# Nanobody recognition of a helix–strand surface on a nucleotidyltransferase domain

## The site and the starting interface

A binder for this site must satisfy two unlike neighbours at once. One is a helical face where small nonpolar side chains alternate with polar and acidic ones. The other is a strand near the chain's end, which offers nonpolar side chains, a basic residue and backbone groups able to hydrogen bond. The target is a nucleotidyltransferase domain-containing protein from Chloroflexota, and the binder is a nanobody. All structures and binding outcomes here are computed, not measured in a laboratory.

Target sequence: MSAAQKQGVSADTLNKIVEKLVALASPSKIILFGSNARGEATPRSDLDILVIERELTTQHAEALRLGRALRHFMLPIDLVVVSETQFNRYRQVPGTVYYNSQKEGRVLYAQ

Starting nanobody sequence: QVQLVESGGGLVQPGRSLRLSCAASGYTLSTSAVAWYRQAPGKQRELVASIYYGNNTEYADSVKGRFTISRDNGKNTVYLQMNSLKPEDTAVYYCNVQVIDYWGQGTQVTVSS

Predicted starting complex, target first:
Amino acid sequence: MSAAQKQGVSADTLNKIVEKLVALASPSKIILFGSNARGEATPRSDLDILVIERELTTQHAEALRLGRALRHFMLPIDLVVVSETQFNRYRQVPGTVYYNSQKEGRVLYAQ
Amino acid sequence: QVQLVESGGGLVQPGRSLRLSCAASGYTLSTSAVAWYRQAPGKQRELVASIYYGNNTEYADSVKGRFTISRDNGKNTVYLQMNSLKPEDTAVYYCNVQVIDYWGQGTQVTVSS
Repeated sequence: MSAAQKQGVSADTLNKIVEKLVALASPSKIILFGSNARGEATPRSDLDILVIERELTTQHAEALRLGRALRHFMLPIDLVVVSETQFNRYRQVPGTVYYNSQKEGRVLYAQ
Repeated sequence: QVQLVESGGGLVQPGRSLRLSCAASGYTLSTSAVAWYRQAPGKQRELVASIYYGNNTEYADSVKGRFTISRDNGKNTVYLQMNSLKPEDTAVYYCNVQVIDYWGQGTQVTVSS
């Protein structure tokens, strides 16, 4: 448990990001991963968020749509958006973001 | 600052019920992902139940149908209702605010005859 984890401002912001993503994408799961999930984040670190959707037609278009909706938070957010099928296919493959998020990520939302 | 206080643990006989509480101060739980974990002596900590934004819930298979997680936003508290308790439910139970990876102190639950 770090001193940074006791600050309510960043936690409140993460909760609002989750609420926004749920409203826009109805995801099956939202996972925080990367340095923030490991407690190793610095002020220059991206906020790495994996959004898993039941159905996904165009991955990059969805990531752009969600990213635009999150711009007002003024944070370096790195969104990875995938379908459940792709997540489940690759979550056991070492070296992928799917494997790392499953192994060290923190689940912020599930449906 | 943020504080989580678990309570409601105790010694009970098999088949009985307990309700655990996780009360927060310095942080609003109403929309946050909150989970209950437990750790028995000599075992790794395991997830028991989670409640998410919109009050969606998940349960470990070992407790599904017996345990219910819920929250009361008016009291800024998350509950774990534990019914039909078994000796294998004996553990220290912790609540965790997943967004900030913050843990309470834990409350002991002991189920024995």

Residues are numbered sequentially along each chain. On the target, A11, L14, N15, V18, E19 and V22 form the helical face, K29 and R106 to A110 lie in strands, and S2 and Q111 lie in loops.

In the starting model, CDR1 of the binder places Y27 against A11 and N15, T31 near E19, S32 near N15 and A33 against L108. In CDR2, Y52 covers V107 to A110, Y53 bridges the helix and Y109, N56 hydrogen bonds to Y109, and E58 lies against A110. In CDR3, the backbones of Q98 and V99 hydrogen bond to R106, while V99, I100 and D101 add side-chain packing. This is the first working design.

## 1. A33->K, I100->L, D101->Y

The first design changes one CDR1 and two CDR3 residues of the binder. A33 packs on the target's L108, I100 on Q5 and A11, and D101 on R106.

The design ranks far lower in the predictions, and the starting sequence remains the working design. The model finds no dependable placement, so no new contacts can be read. A likely contributor is K33, which brings a long, charged side chain to a spot where a small one meets leucine. The shares of the three replacements cannot be separated.

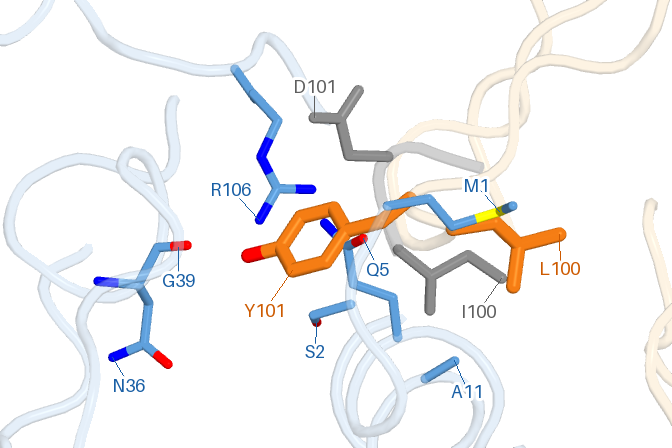
Binder replacements D101->Y and I100->L near target residues A11 and R106, with old side chains gray, new ones orange and target residues blue. The close-ups each come from a single predicted structure, whose polar contacts are dashed; only those that persist from model to model count as bonds in the text.

## 2. S32->R, I100->T

S32, in CDR1, hydrogen bonds to N15 on the target helix. I100, in CDR3, packs on Q5 and A11.

Again the predicted loss is large, and the working design is unchanged. The binder's position is not reliably modelled. R32 is much bulkier than serine and charged, while T100 is smaller and more polar than isoleucine; either change could plausibly disturb the contact with the helix.

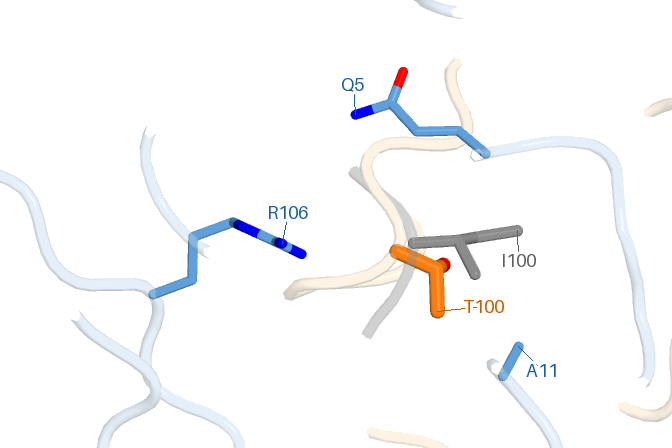
Binder replacement I100->T, laid onto the earlier design's pose, near target residues Q5, A11 and R106.

## 3. Y27->N, N56->T

Y27, in CDR1, packs on A11 and hydrogen bonds to N15. N56, in CDR2, hydrogen bonds to Y109 at the other side of the interface.

This design ranks higher in the predictions and becomes the working design. N27 makes no steady contact with the target, whereas the side chain of T56 hydrogen bonds to the backbone of A110 and packs on Q111. The new CDR2 contacts may therefore outweigh what CDR1 gives up, although the two replacements are not tested apart.

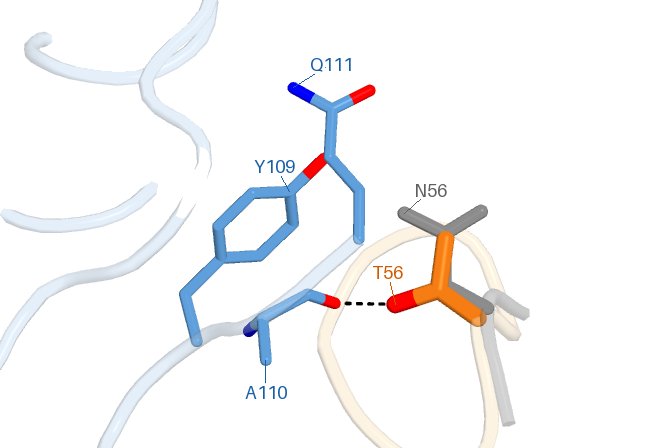
Binder replacement N56->T near target residues Y109, A110 and Q111.

## 4. S32->D, Y53->L, I100->M

From the new working design, three replacements are made. S32 hydrogen bonds to N15, Y53 of CDR2 packs on E19, V22 and Y109, and I100 packs on A11.

A large predicted loss follows, and the design is not carried forward. No trustworthy interface emerges from the model. L53 is nonpolar but lacks the aromatic ring of tyrosine, and D32 adds a negative charge on a helical face that already carries E19. Both are plausible causes, and neither is isolated.

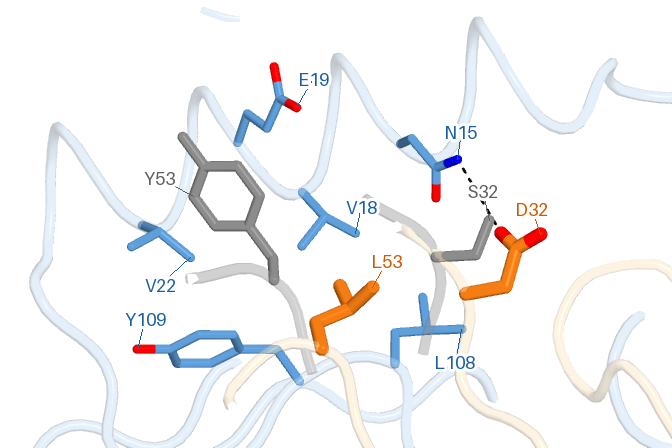
Binder replacements Y53->L and S32->D near target residues N15, E19, V22 and Y109.

## 5. N27->Y, Y52->F, Q98->V

N27 has no steady contact in the working design, so this replacement restores the starting tyrosine. Y52 packs on V107, L108, Y109 and A110, and the backbone of Q98 hydrogen bonds to R106.

The prediction improves, and this becomes the working design. Y27 regains its packing on A11 and its hydrogen bond to N15. F52 keeps all the contacts of Y52, and V98 keeps the backbone hydrogen bond while its side chain packs on R106. V99 also reaches N15. The gain fits a more nonpolar surface facing the strand, but it belongs to the three replacements together.

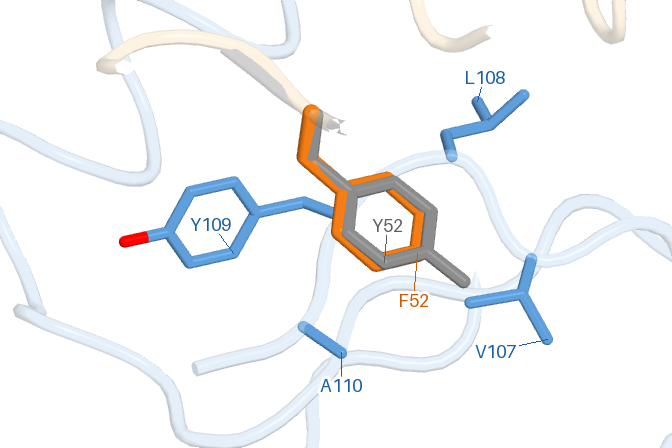
Binder replacement Y52->F near target residues V107, L108, Y109 and A110.

## 6. Y27->K, F52->L, I100->W

Y27 packs on A11 and hydrogen bonds to N15, F52 covers V107 to A110, and I100 makes only slight contact with A11 and R106.

Predicted binding falls sharply, leaving the working design in place. The pose is too uncertain to assign contacts. Two aromatic residues are lost from the contact surface, one to a charged side chain and one to an aliphatic one, which may matter more than the ring gained at W100.

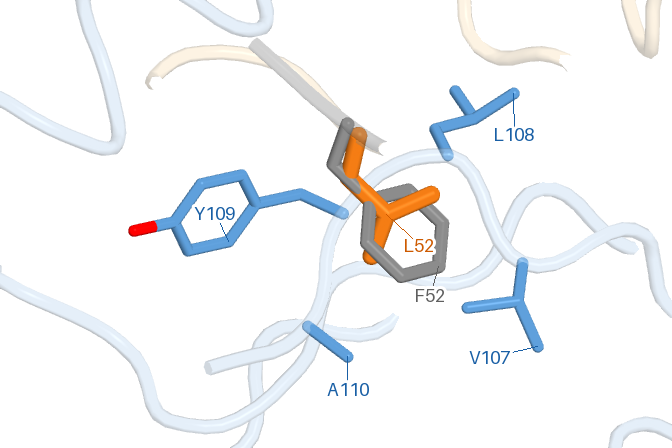
Binder replacement F52->L, laid onto the earlier design's pose, near target residues V107, L108, Y109 and A110.

## 7. Y27->S, V98->I

The next design alters Y27, with its contacts to A11 and N15, and V98, whose backbone hydrogen bonds to R106 and whose side chain packs on the same residue.

It ranks far lower in the predictions and is set aside. The model offers no reliable arrangement of the two chains. S27 removes an aromatic ring, yet N27 appeared earlier in a design that gained; I98 remains nonpolar and is only slightly larger than valine. The contacts do not explain so large a drop.

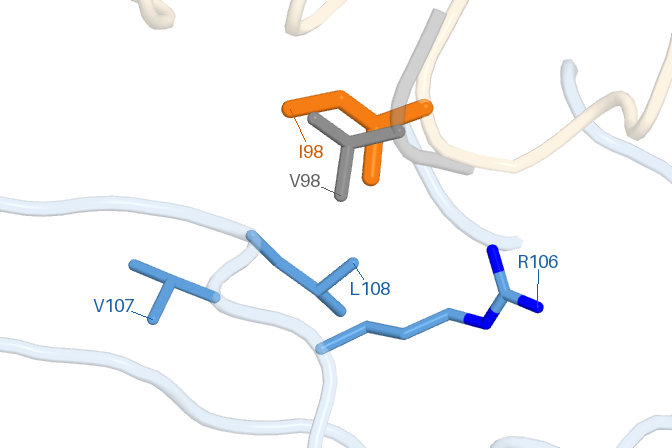
Binder replacement V98->I near target residues R106, V107 and L108.

## 8. S32->D, V99->R

S32 now only grazes N15. V99, in CDR3, packs on A11, L14 and N15, and its backbone hydrogen bonds to R106.

The outcome is a large predicted loss, so the working design stands. The modelled interface is not dependable. R99 would bring a positive charge into a largely nonpolar pocket and close to the target's own R106, a likely penalty. D32 changes at the same time, so the blame may be shared.

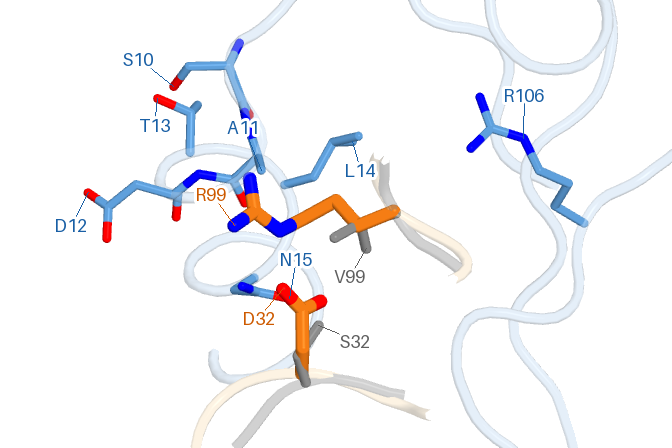
Binder replacements V99->R and S32->D, laid onto the earlier design's pose, near target residues A11, L14, N15 and R106.

## 9. F52->Y, T56->N, V98->R

Two of these replacements restore starting residues. F52 packs on V107 to A110, the side chain of T56 hydrogen bonds to the backbone of A110 and packs on Q111, and V98 packs on R106 while its backbone hydrogen bonds there.

The design ranks lower, a plain predicted loss, and is not adopted. This time the contacts are clear: Y52 keeps the packing of F52, N56 adds a hydrogen bond to Y109, and the side chain of R98 hydrogen bonds to the backbone of V107. R98 no longer packs on R106. The added polar contacts evidently do not repay their cost in the model, perhaps because polar groups must give up water to make them.

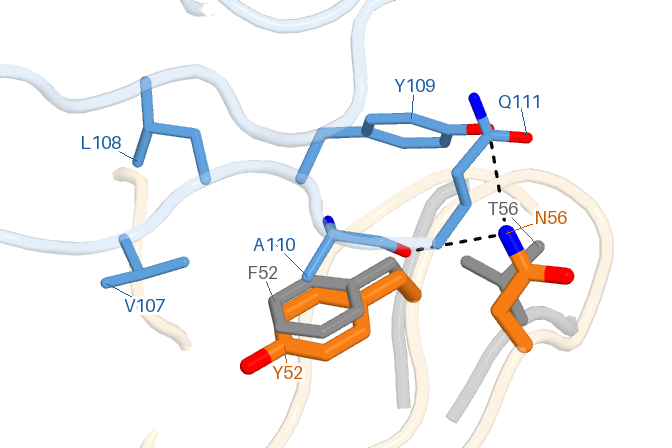
Binder replacements F52->Y and T56->N near target residues V107, L108, Y109, A110 and Q111.

## 10. A33->F, T56->I

A33 packs on L108, and T56 hydrogen bonds through its side chain to the backbone of A110 while packing on Q111.

In the predictions this design falls far below the working one, which is retained. No confident set of contacts can be described. I56 cannot make the side-chain hydrogen bond of threonine, and F33 is far larger than alanine; both are reasonable suspects.

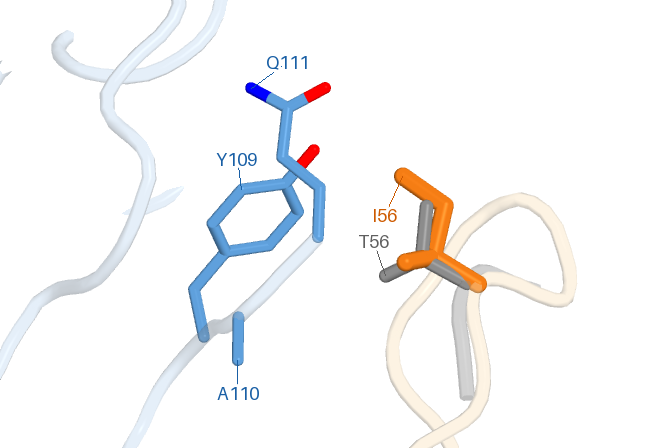
Binder replacement T56->I, laid onto the earlier design's pose, near target residues Y109, A110 and Q111.

## 11. Y53->I, D101->N

Y53 packs on E19, V22 and Y109, joining helix to strand. D101, in CDR3, packs on R106.

The predicted loss is large, and nothing is carried forward. The model leaves the binder without a settled position. I53 lacks an aromatic ring, and N101 lacks the negative charge that suits a neighbouring arginine, so each may contribute.

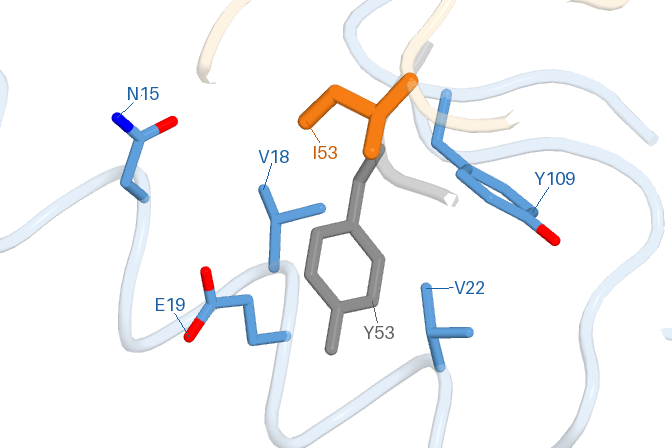
Binder replacement Y53->I near target residues N15, V18, E19, V22 and Y109.

## 12. F52->V, V98->D

F52 packs on V107, L108, Y109 and A110. V98 packs on R106 and hydrogen bonds to it through the backbone.

The design ranks far lower in the predictions, and the working design persists. Its contacts cannot be assigned with confidence. V52 is smaller than phenylalanine and has no ring, a plausible source of the loss. D98 might have been expected to suit R106 by charge, but any such benefit does not rescue the pair.

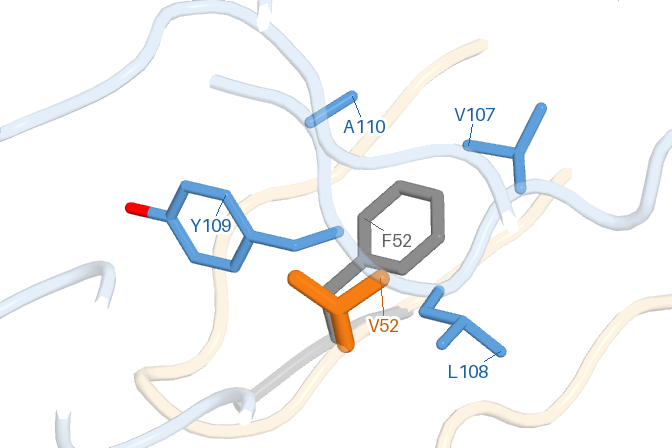
Binder replacement F52->V, laid onto the earlier design's pose, near target residues V107, L108, Y109 and A110.

## 13. A33->F, E58->V, V99->M

A33 packs on L108. E58, in CDR2, forms a salt bridge with K29, and V99 packs on A11, L14 and N15 with a backbone hydrogen bond to R106.

Here too the predicted loss is large, and the design is dropped. No firm interface is modelled. V58 has no charge with which to keep the salt bridge, the clearest chemical deficit, though two larger side chains enter elsewhere at the same time.

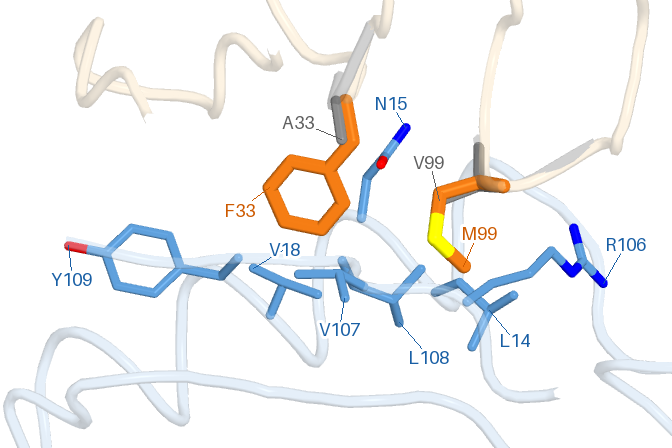
Binder replacements V99->M and A33->F, laid onto the earlier design's pose, near target residues L14, N15, R106 and L108.

## 14. T56->L, V99->A

T56 contacts the backbone of A110 and the side chain of Q111. V99 packs on A11, L14 and N15 and hydrogen bonds to R106 through its backbone.

Predicted binding drops steeply, and the working design is kept. The model does not commit to one placement. L56 cannot hydrogen bond through its side chain, and A99 offers less nonpolar surface than valine; the two effects remain entangled.

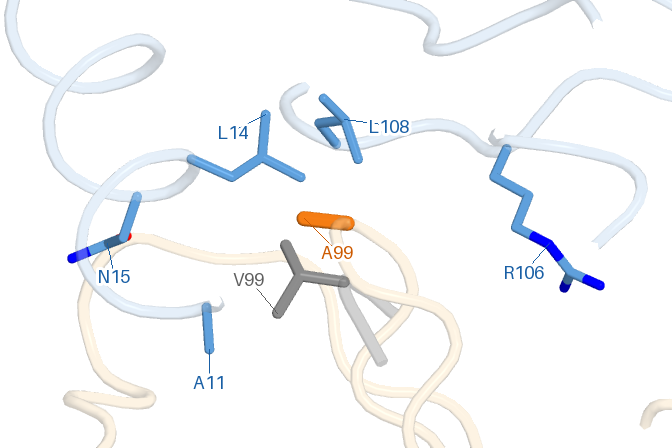
Binder replacement V99->A near target residues A11, L14, N15, R106 and L108.

## 15. Y53->E, D101->N

Y53 packs on E19, V22 and Y109, and D101 packs on R106.

A large predicted loss results, with no change to the working design. The contacts are again unresolved. E53 replaces an aromatic ring with a negative charge close to the target's E19, where repulsion is likely, while N101 gives up the charge facing R106.

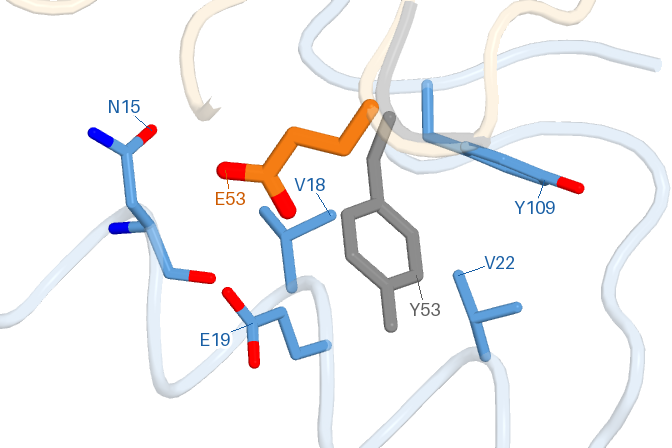
Binder replacement Y53->E, laid onto the earlier design's pose, near target residues E19, V22 and Y109.

## 16. F52->L, Y53->K, I100->P

F52 packs along V107 to A110, its neighbour Y53 packs on E19, V22 and Y109, and I100 lightly touches A11 and R106.

The design ranks far lower in the predictions and is discarded. No stable interface can be read. K53 could attract E19, but this design loses both adjacent aromatic rings of CDR2, which probably costs more than one favourable charge could return.

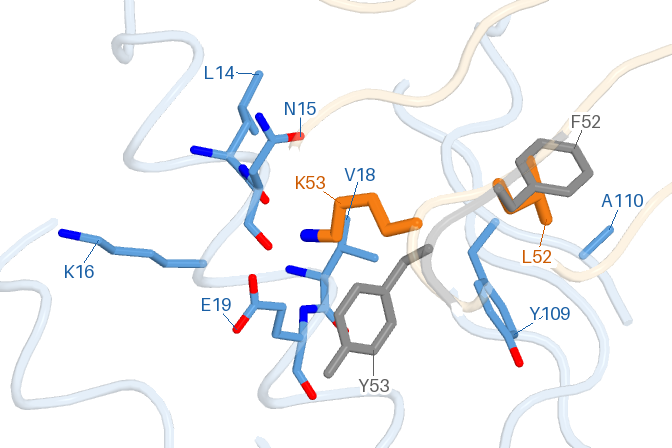
Binder replacements Y53->K and F52->L, laid onto the earlier design's pose, near target residues E19, Y109 and A110.

## 17. Y27->F, T31->N

Both replacements lie in CDR1. Y27 packs on A11 and hydrogen bonds to N15, while T31 makes only slight contact with E19.

The design ranks higher, a predicted gain, and becomes the working design. F27 keeps the packing on A11 without the hydrogen bond, N31 touches N15 lightly, and V99 no longer packs on N15. Since the contacts are fewer, they do not explain the gain; they suggest only that the tyrosine hydroxyl is dispensable in this context.

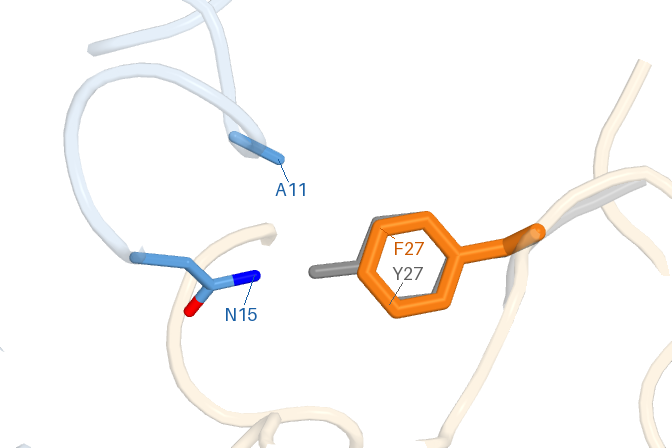
Binder replacement Y27->F near target residues A11 and N15.

## 18. S32->T, V99->L

S32 hydrogen bonds to N15. V99 packs on A11 and L14, with its backbone hydrogen bonded to R106.

The predicted loss is large, and the working design stays as it was. T32 preserves the hydrogen bond to N15, and L99 keeps the one to R106 while packing on L14, N15 and L108. However, L99 loses A11, A33 loses L108, and Y53 loses Y109. The larger leucine may crowd its neighbours, although T32 could also contribute.

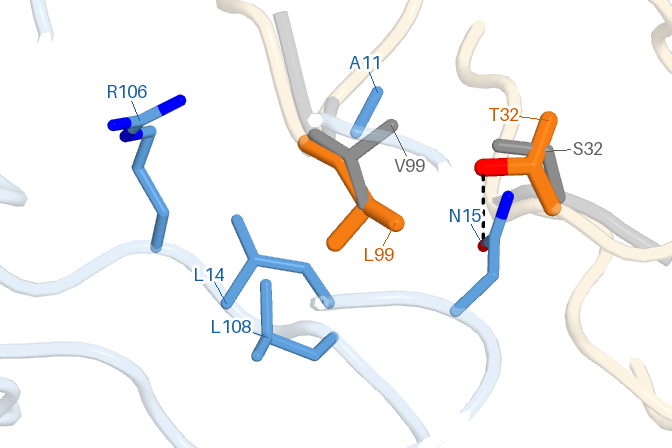
Binder replacements V99->L and S32->T near target residues A11, L14, N15, R106 and L108.

## The final design and what the site favors

The best design overall is the one reached with Y27->F and T31->N. It differs from the start by F27, N31, F52, T56 and V98, and it ranks far higher in the predictions.

Final nanobody sequence: QVQLVESGGGLVQPGRSLRLSCAASGFTLSNSAVAWYRQAPGKQRELVASIFYGNTTEYADSVKGRFTISRDNGKNTVYLQMNSLKPEDTAVYYCNVVVIDYWGQGTQVTVSS

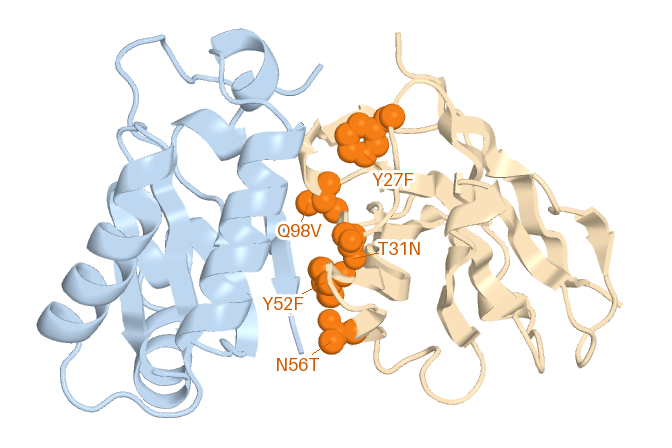
The whole final complex, with the target pale blue, the binder pale orange and the side chains that differ from the start as orange spheres.

The predictions favor a binder with aromatic side chains in CDR2. Position 52 lies along V107 to A110 and does best as phenylalanine; leucine and valine appear only in designs that fall far. Position 53 joins the helix to Y109 and favors tyrosine, since aliphatic, acidic and basic replacements all accompany large losses. At position 56, threonine suits the backbone of A110 and Q111, and at 58 glutamate pairs with K29.

In CDR1, position 27 favors an aromatic ring against A11, though asparagine is tolerated once. Small residues serve best at 32, beside N15, and at 33, beside L108. Position 31 contacts the target only lightly, so its role stays open.

In CDR3, valine at 98 and 99 combines backbone hydrogen bonds to R106 with compact nonpolar packing. Isoleucine at 100 and aspartate at 101, near R106, are best left alone. The replacements to avoid are charge or extra bulk at 33 and 99, loss of the aromatic rings at 52 and 53, and loss of the side-chain hydrogen bond at 56. Because every design changes at least two residues, these are predicted preferences, not isolated effects.